The site on this target, a DUF2007 domain-containing protein from Bacteroidota, posed a mixed chemical problem. A binder had to cover nonpolar side chains on a set of strands and a neighboring loop, while accommodating the polar backbone and charged residues around them. All structures and outcomes here were computed, not measured, with each change judged by how a model rated the predicted interface.

Target sequence: MKDKLVNLVTYRYNHRAEILKDKLEEESIECFVTNASAFGQVIGFRVMVFEKDLEEAMKVYKHIQSLYEDHSTDVLEGPEEEEE

Starting design, an 82-residue helical minibinder: SLEEARLMARLKAQFAELEKIFEEGEILLIPYLMQQMMAGKMSVDKAKKMVNRLMDSPEKIRLTFEFLDLYQQYVDAVRANN

Predicted starting complex, target first:
Amino acid sequence: MKDKLVNLVTYRYNHRAEILKDKLEEESIECFVTNASAFGQVIGFRVMVFEKDLEEAMKVYKHIQSLYEDHSTDVLEGPEEEEE
Amino acid sequence: SLEEARLMARLKAQFAELEKIFEEGEILLIPYLMQQMMAGKMSVDKAKKMVNRLMDSPEKIRLTFEFLDLYQQYVDAVRANN
Repeated sequence: MKDKLVNLVTYRYNHRAEILKDKLEEESIECFVTNASAFGQVIGFRVMVFEKDLEEAMKVYKHIQSLYEDHSTDVLEGPEEEEE
Repeated sequence: SLEEARLMARLKAQFAELEKIFEEGEILLIPYLMQQMMAGKMSVDKAKKMVNRLMDSPEKIRLTFEFLDLYQQYVDAVRANN
């Protein structure tokens, strides 16, 4: 596959996903937001990027998180790099 | 409706076959496209162009096109009942 999609972060609220999406687009990083599975909906709003952009997208994500006080409860599923 | 249910059953069966062949990153594209098509934000033709851009296996492209064509029939059936 030429470009693989990966999940960057899943937010509880759509407005948080849209904020991150807007910032990623400002940095010219293509991204996609969805709350759907193939045959239903998932809980939360997934922000997805291409694997090739993940490293740069992570920088944007970390910057955004640093601007919001301790709002970690808005994140349902963090980036895979945070599996530490 | 019976048509919606029959199309959904076919879709689930066809998607299960895709899951056996596709990698996780390839599979993630499909729910996104389904959501865009159901919302009226993307035509099936635009969805197929995105599949062509992202996939490099003719067999995977063909299987995905068949799925998306079937999904469009489901979308049409849903809209006809509402």

At the start, binder helices 1, 2 and 4 gathered around target F39, helix 2 also lay against the strands, and helix 3 reached target E30 and the N-terminal segment. Each trial was built on and compared with the parent, the best design up to that point.

In trial 1, E23Y left predicted binding about the same. Binder E23, in a loop, had formed a salt bridge with target K4, whereas the tyrosine found no steady partner. The ion pair appeared dispensable, as those exposed to water often are, and the parent was retained.

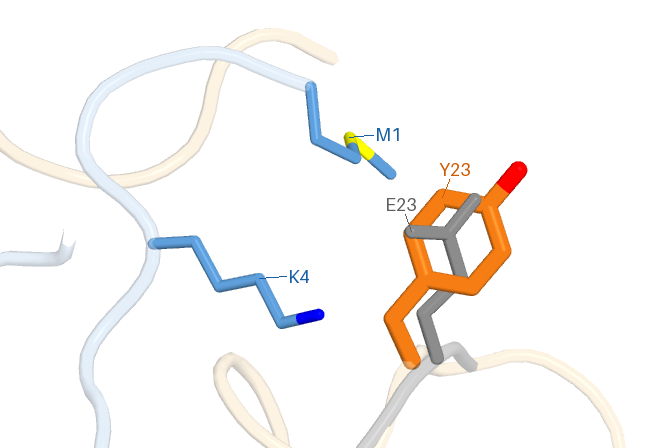
E23Y beside target M1 and K4, with the old side chain gray, the new one orange and target residues blue. The close-ups each come from a single predicted structure, whose polar contacts are dashed; only those that persist from model to model count as bonds in the text.

Trial 2, M50Q+R53A, was computed to be roughly neutral. Helix 3 gave up the packing of M50 on target F32 and the salt bridge from R53 to target E30. Binder Q35 meanwhile traded its hydrogen bond to target N35 for one to the backbone of V33. Neither helix 3 contact seemed essential, but the pair was not adopted.

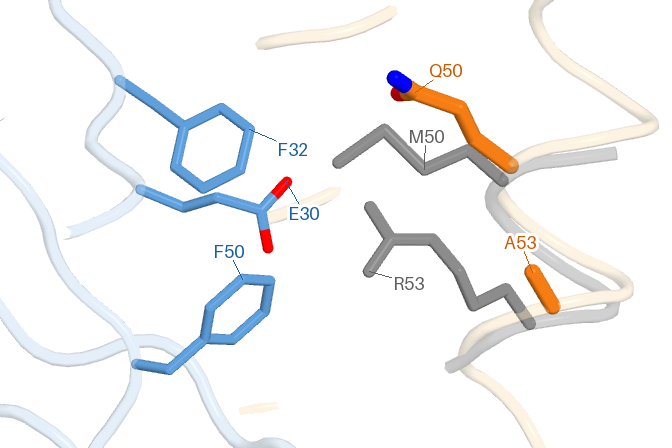
M50Q+R53A with target E30, F32 and F50.

With L29F+Y32N in trial 3, predicted binding was weaker. In the parent's helix 2, L29 rested on target L5, and Y32 on target F32 and M48. The variant could not be placed reliably. Crowding by the phenylalanine or loss of the tyrosine's broad ring might have been responsible, and both were discarded.

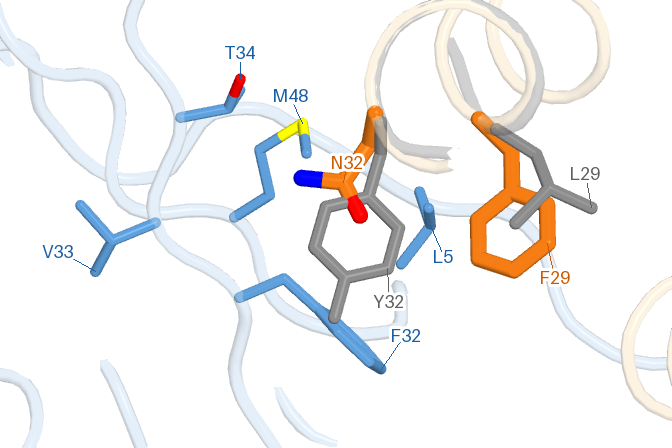
L29F+Y32N laid onto the parent's pose, with target L5, F32, V33, T34 and M48.

Trial 4 combined E23Y+M50Q and made little difference to predicted binding. The tyrosine only grazed target K4, the glutamine did not take over the methionine's packing on target F32, and binder Q35 lost its hydrogen bond to target N35. Positions 23 and 50 again looked tolerant, and the parent stood.

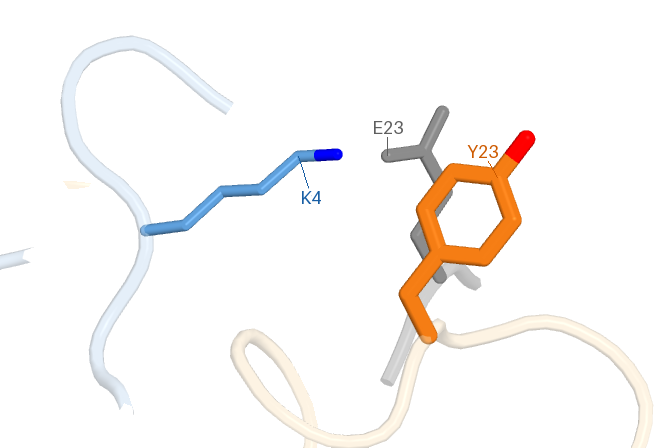
E23Y next to target K4.

M8Y+F15W, in trial 5, was about as likely to bind as the parent, by the model. Both helix 1 positions kept their packing, 8 on target F39 and 15 on A38 and F39. The tyrosine added a hydrogen bond to the F39 backbone, while binder D56 lost one to the backbone of target M1. Larger rings evidently fitted here, but brought no net gain and were not kept.

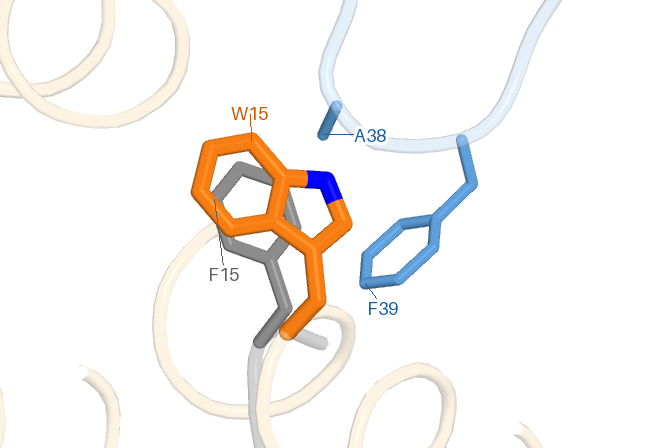
F15W against target A38 and F39.

In trial 6, E23D+L54Q was predicted to diminish binding, and was dropped. Binder L54, in helix 3, had packed on target F50 and made a backbone-to-backbone hydrogen bond with K2; the variant had no dependable pose. Since the salt bridge from binder E23 had already proved expendable, suspicion fell on placing a polar amide against the aromatic ring, though L54Q was not tested alone.

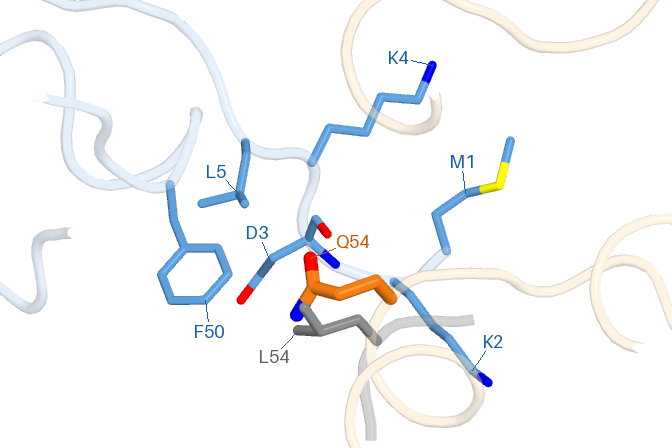
L54Q among target M1, K2, D3, K4, L5 and F50.

Trial 7, L29Q+F67K, was computed to be unfavorable. Binder L29 had covered target L5, and F67 in helix 4 had packed on target F39. Both nonpolar contacts were handed to side chains that are costly to remove from water. That may explain why the model found no convincing complex, but the blame could not be divided. Neither was kept.

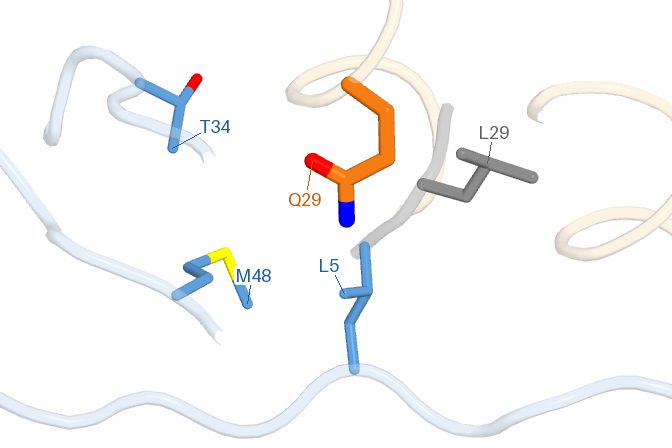
L29Q with target L5, T34 and M48.

K12H+E26R made the design in trial 8 less likely to bind, by the model, and was set aside. Binder K12 had lain against target F39, and E26 against target M1. Histidine lacks lysine's long flexible stem, and arginine reversed a charge near the target's lysine-bearing N-terminus. With the variant's placement uncertain, both explanations remained conjecture.

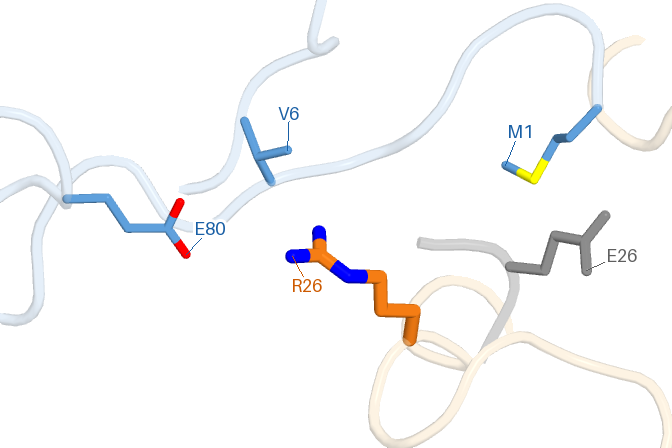
E26R laid onto the parent's pose, with target M1, V6 and E80.

Trial 9 made the single substitution F15Y, which was predicted to boost binding. The ring still packed on target A38 and F39. Elsewhere, binder P31 gained a backbone hydrogen bond to target T34, and binder Q35 lost its bond to target N35. The added hydroxyl had no evident target partner, so the benefit may have come from a small shift in seating. This design became the parent.

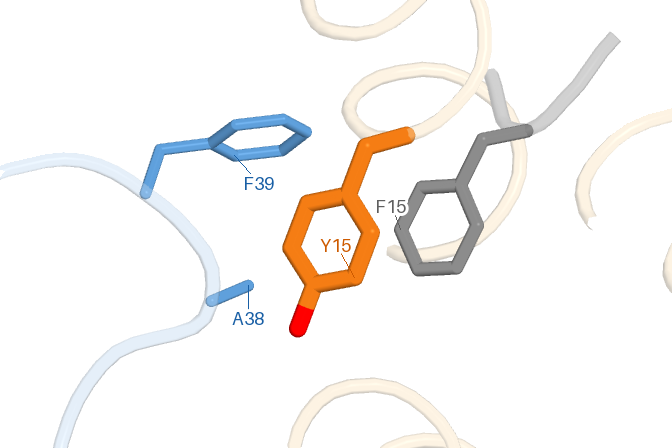
F15Y against target A38 and F39.

Predicted binding was essentially unchanged by L28M in trial 10. The leucine in helix 2 had touched target V6, R46 and M48; the more flexible methionine touched V6, N7 and M48. This looked like an even exchange, and the parent kept its leucine.

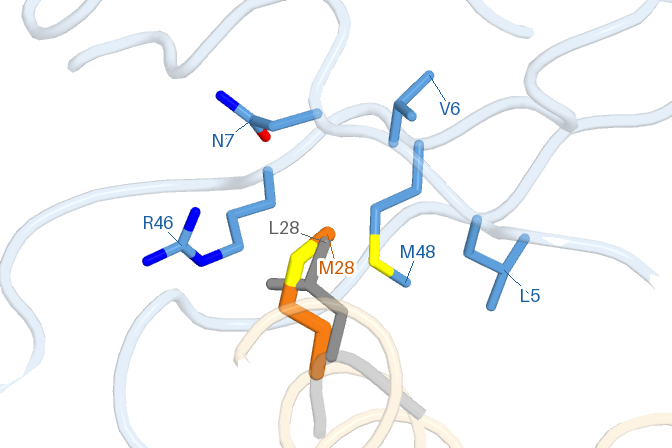
L28M with target L5, V6, N7, R46 and M48.

In trial 11, R53M+D56L left predicted binding far weaker. Binder R53 had paired with target E30, and D56, in the loop after helix 3, had lain against target K2. No reliable pose emerged, and the pair was rejected. Losing that salt bridge had been tolerated in trial 2, so a likelier cause was leucine at 56, or the two greasy side chains together at a charged rim.

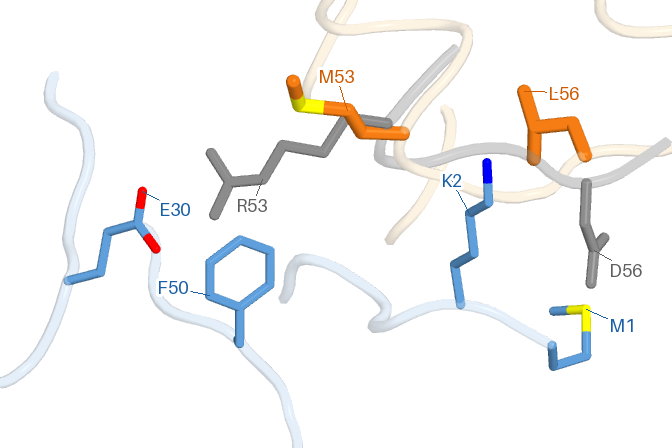
R53M+D56L laid onto the parent's pose, with target M1, K2, E30 and F50.

E24D, in trial 12, was computed to be unfavorable. Binder E24 in helix 2 had sat near the like charge of target E80, and the shorter aspartate made no steady target contact. Easing that repulsion might have been expected to help, but the backbone hydrogen bond from binder P31 to target T34 also disappeared. Aspartate, a poorer helix former, perhaps unsettled helix 2. Glutamate stayed.

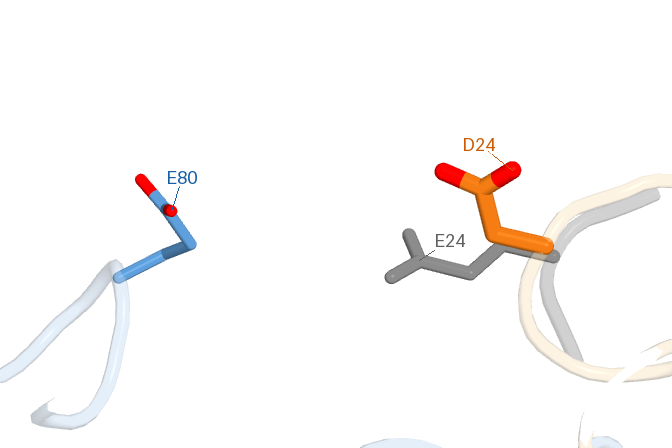
E24D and target E80.

Trial 13, L54W+F67M, was less likely to bind than the parent, by the model. Binder L54 had packed on target F50, and binder F67 on target F39; the variant's position was unresolved. Both replacements were nonpolar, which suggested a problem of shape, either too much bulk at 54 or a missing ring at 67. Neither went forward.

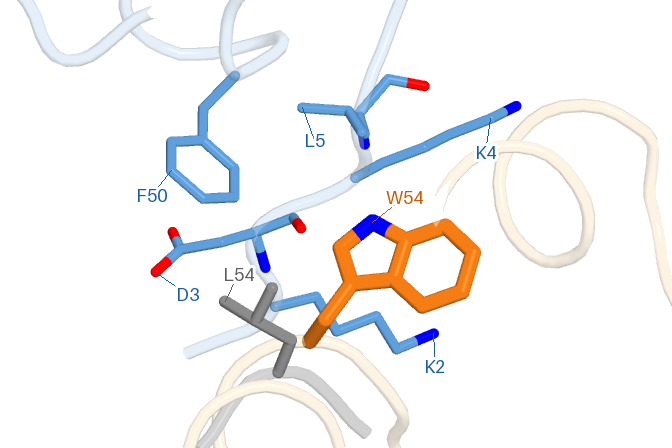
L54W among target K2, D3, K4, L5 and F50.

Y32M+L54F was predicted to diminish binding in trial 14, leaving the parent in place. Binder Y32 had packed on target F32 and T34, with a backbone hydrogen bond to T34, while L54 met target F50. The variant, which lacked a trustworthy pose, removed a ring at one position and added one at the other. Either could have spoiled the fit.

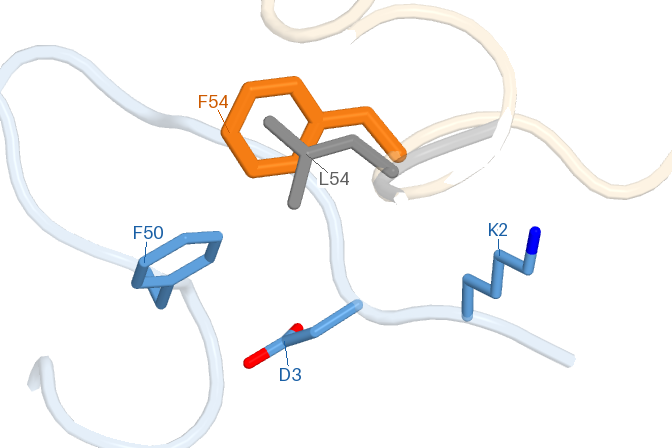
L54F with target K2, D3 and F50.

Trial 15 tested Y32Q alone, and it was computed to be strongly unfavorable. The model could no longer settle on a complex. Glutamine could in principle make the same backbone hydrogen bond, so the loss pointed to the tyrosine side chain covering target F32 and T34. That reading also fitted the pairs containing asparagine or methionine here, and tyrosine was retained.

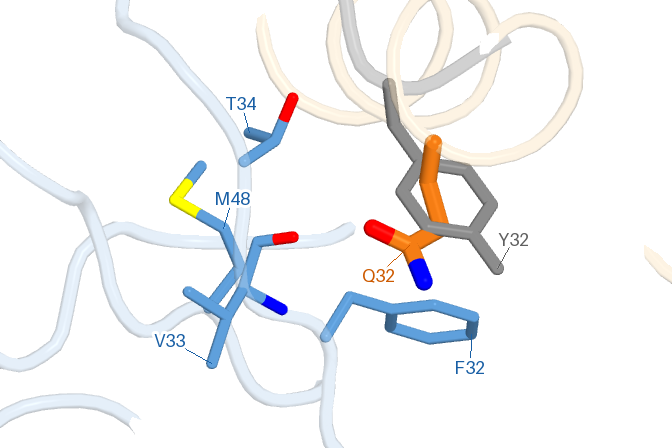
Y32Q with target F32, V33, T34 and M48.

For G25N+L28M in trial 16, predicted binding was stronger. Binder G25 in helix 2 had only brushed target K4 and L5, whereas asparagine packed against K4. The methionine again met target V6, N7 and M48. Because L28M alone had been neutral, the gain probably came from giving position 25 a side chain, possibly with help from the methionine. Both entered the parent.

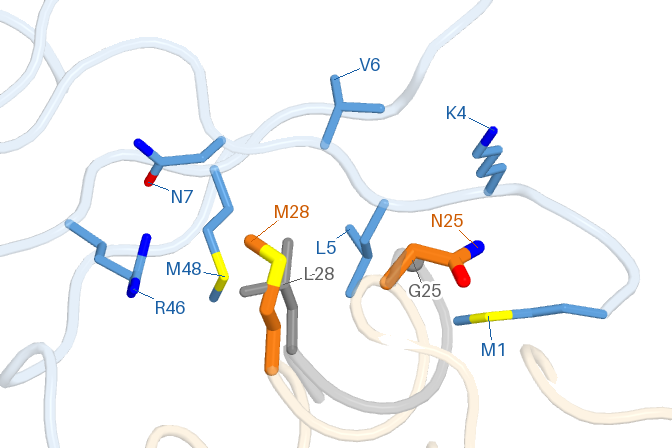
G25N+L28M with target M1, K4, L5, V6, N7, R46 and M48.

In trial 17, L54V was predicted to boost binding and was carried forward. Leucine had packed on target M1 and F50 and shared a backbone hydrogen bond with K2; valine only lightly touched K2, D3, L5 and F50.

The gains lay elsewhere. Binder E24 formed a salt bridge with target R46, binder Y32 packed on target M48, and binder R53 made a backbone-to-backbone hydrogen bond with target D3, although binder E26 left target M1. A smaller nonpolar side chain may have let the surfaces settle together, consistent with the weaker predictions for pairs containing glutamine, tryptophan or phenylalanine at 54.

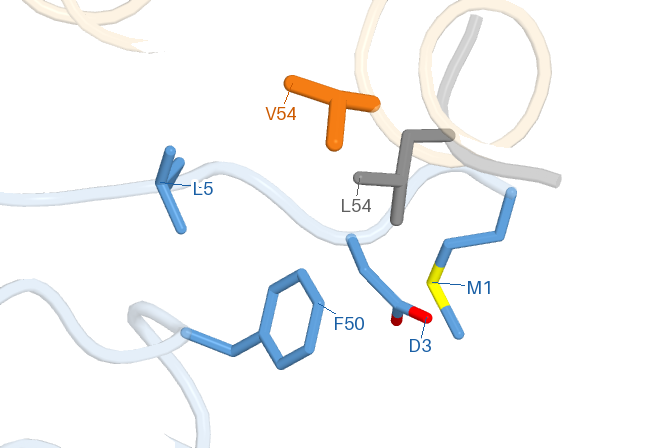
L54V with target M1, D3, L5 and F50.

Trial 18, K46E+D56P, was computed to be favorable, and both substitutions joined the parent. Binder position 46 in helix 3 had no steady target contact before or after, and proline touched target K2 less than aspartate had. The contacts did not explain the gain. Proline may have stiffened the loop, or the charge reversal may have acted indirectly.

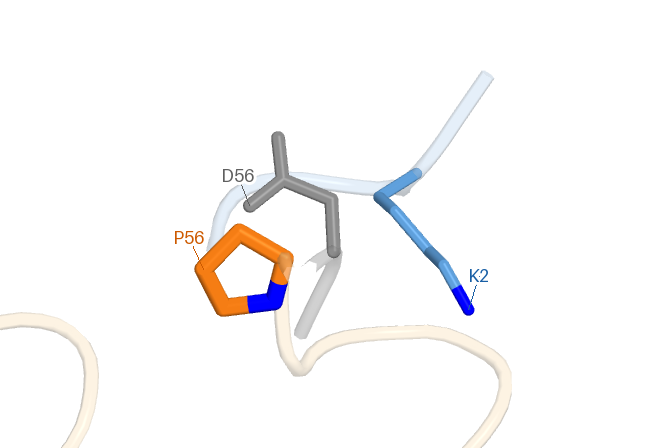
D56P beside target K2.

With Y15F+N25L in trial 19, the design was much less likely to bind, by the model. Phenylalanine kept the packing on target A38 and F39. Binder N25, however, had packed on target K4 and hydrogen-bonded to the backbone of L5, a bond that leucine's side chain cannot make. The leucine lay on target V6 instead, and binder M28 lost target L5 and V6, although V54 gained packing on L5.

Losing the polar anchor plausibly mattered, but the pair also undid the favorable F15Y, so neither substitution could be blamed alone. Both were rejected.

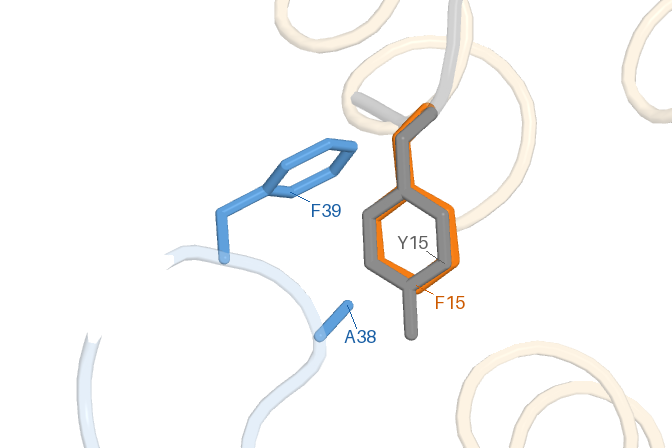
Y15F against target A38 and F39.

The best design overall was that of trial 18, carrying F15Y+G25N+L28M+K46E+L54V+D56P. Its interface was modelled with confidence, and its predicted binding was far stronger than that of the start.

Final sequence: SLEEARLMARLKAQYAELEKIFEENEIMLIPYLMQQMMAGKMSVDEAKKMVNRVMPSPEKIRLTFEFLDLYQQYVDAVRANN

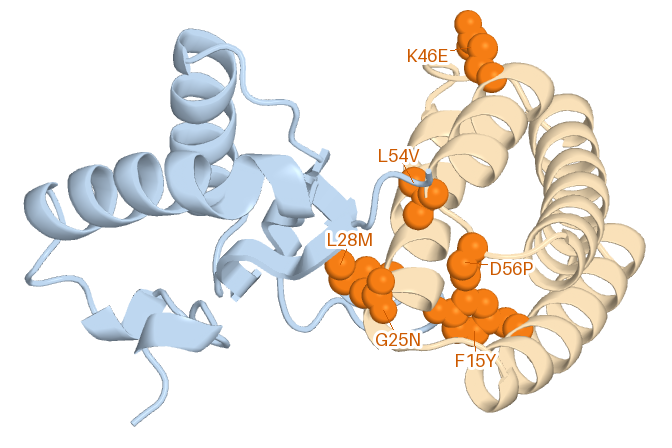
The whole final complex, with the target pale blue, the binder pale orange and side chains that differ from the start as orange spheres.

The predictions favored a binder that covered two nonpolar patches. Target F39 was enclosed by binder M8, L11, K12, Y15, M34 and F67, with tyrosine preferred to phenylalanine at 15. On the strands, binder Y32 was the clearest requirement, covering target F32, T34 and M48, while leucine at 29 and methionine or leucine at 28 supplied neighboring nonpolar packing.

Around these patches, the favored design had polar groups placed to meet the target: N25 for the L5 backbone, Q35 and the backbones of P31 and Y32 for the strand around T34, and glutamate at 24 for R46. Binder position 54 did best with a small nonpolar valine. E46 and P56 were supported only as a pair, and the contacts of binder E23 and M50 appeared optional.

The clearest things to avoid, by the model, were glutamine at binder position 32 and aspartate at 24. Paired substitutions also cautioned, less directly, against bulky or polar residues at 54, replacing L29 or F67, combining H12 with R26, and putting leucine at 25 or 56.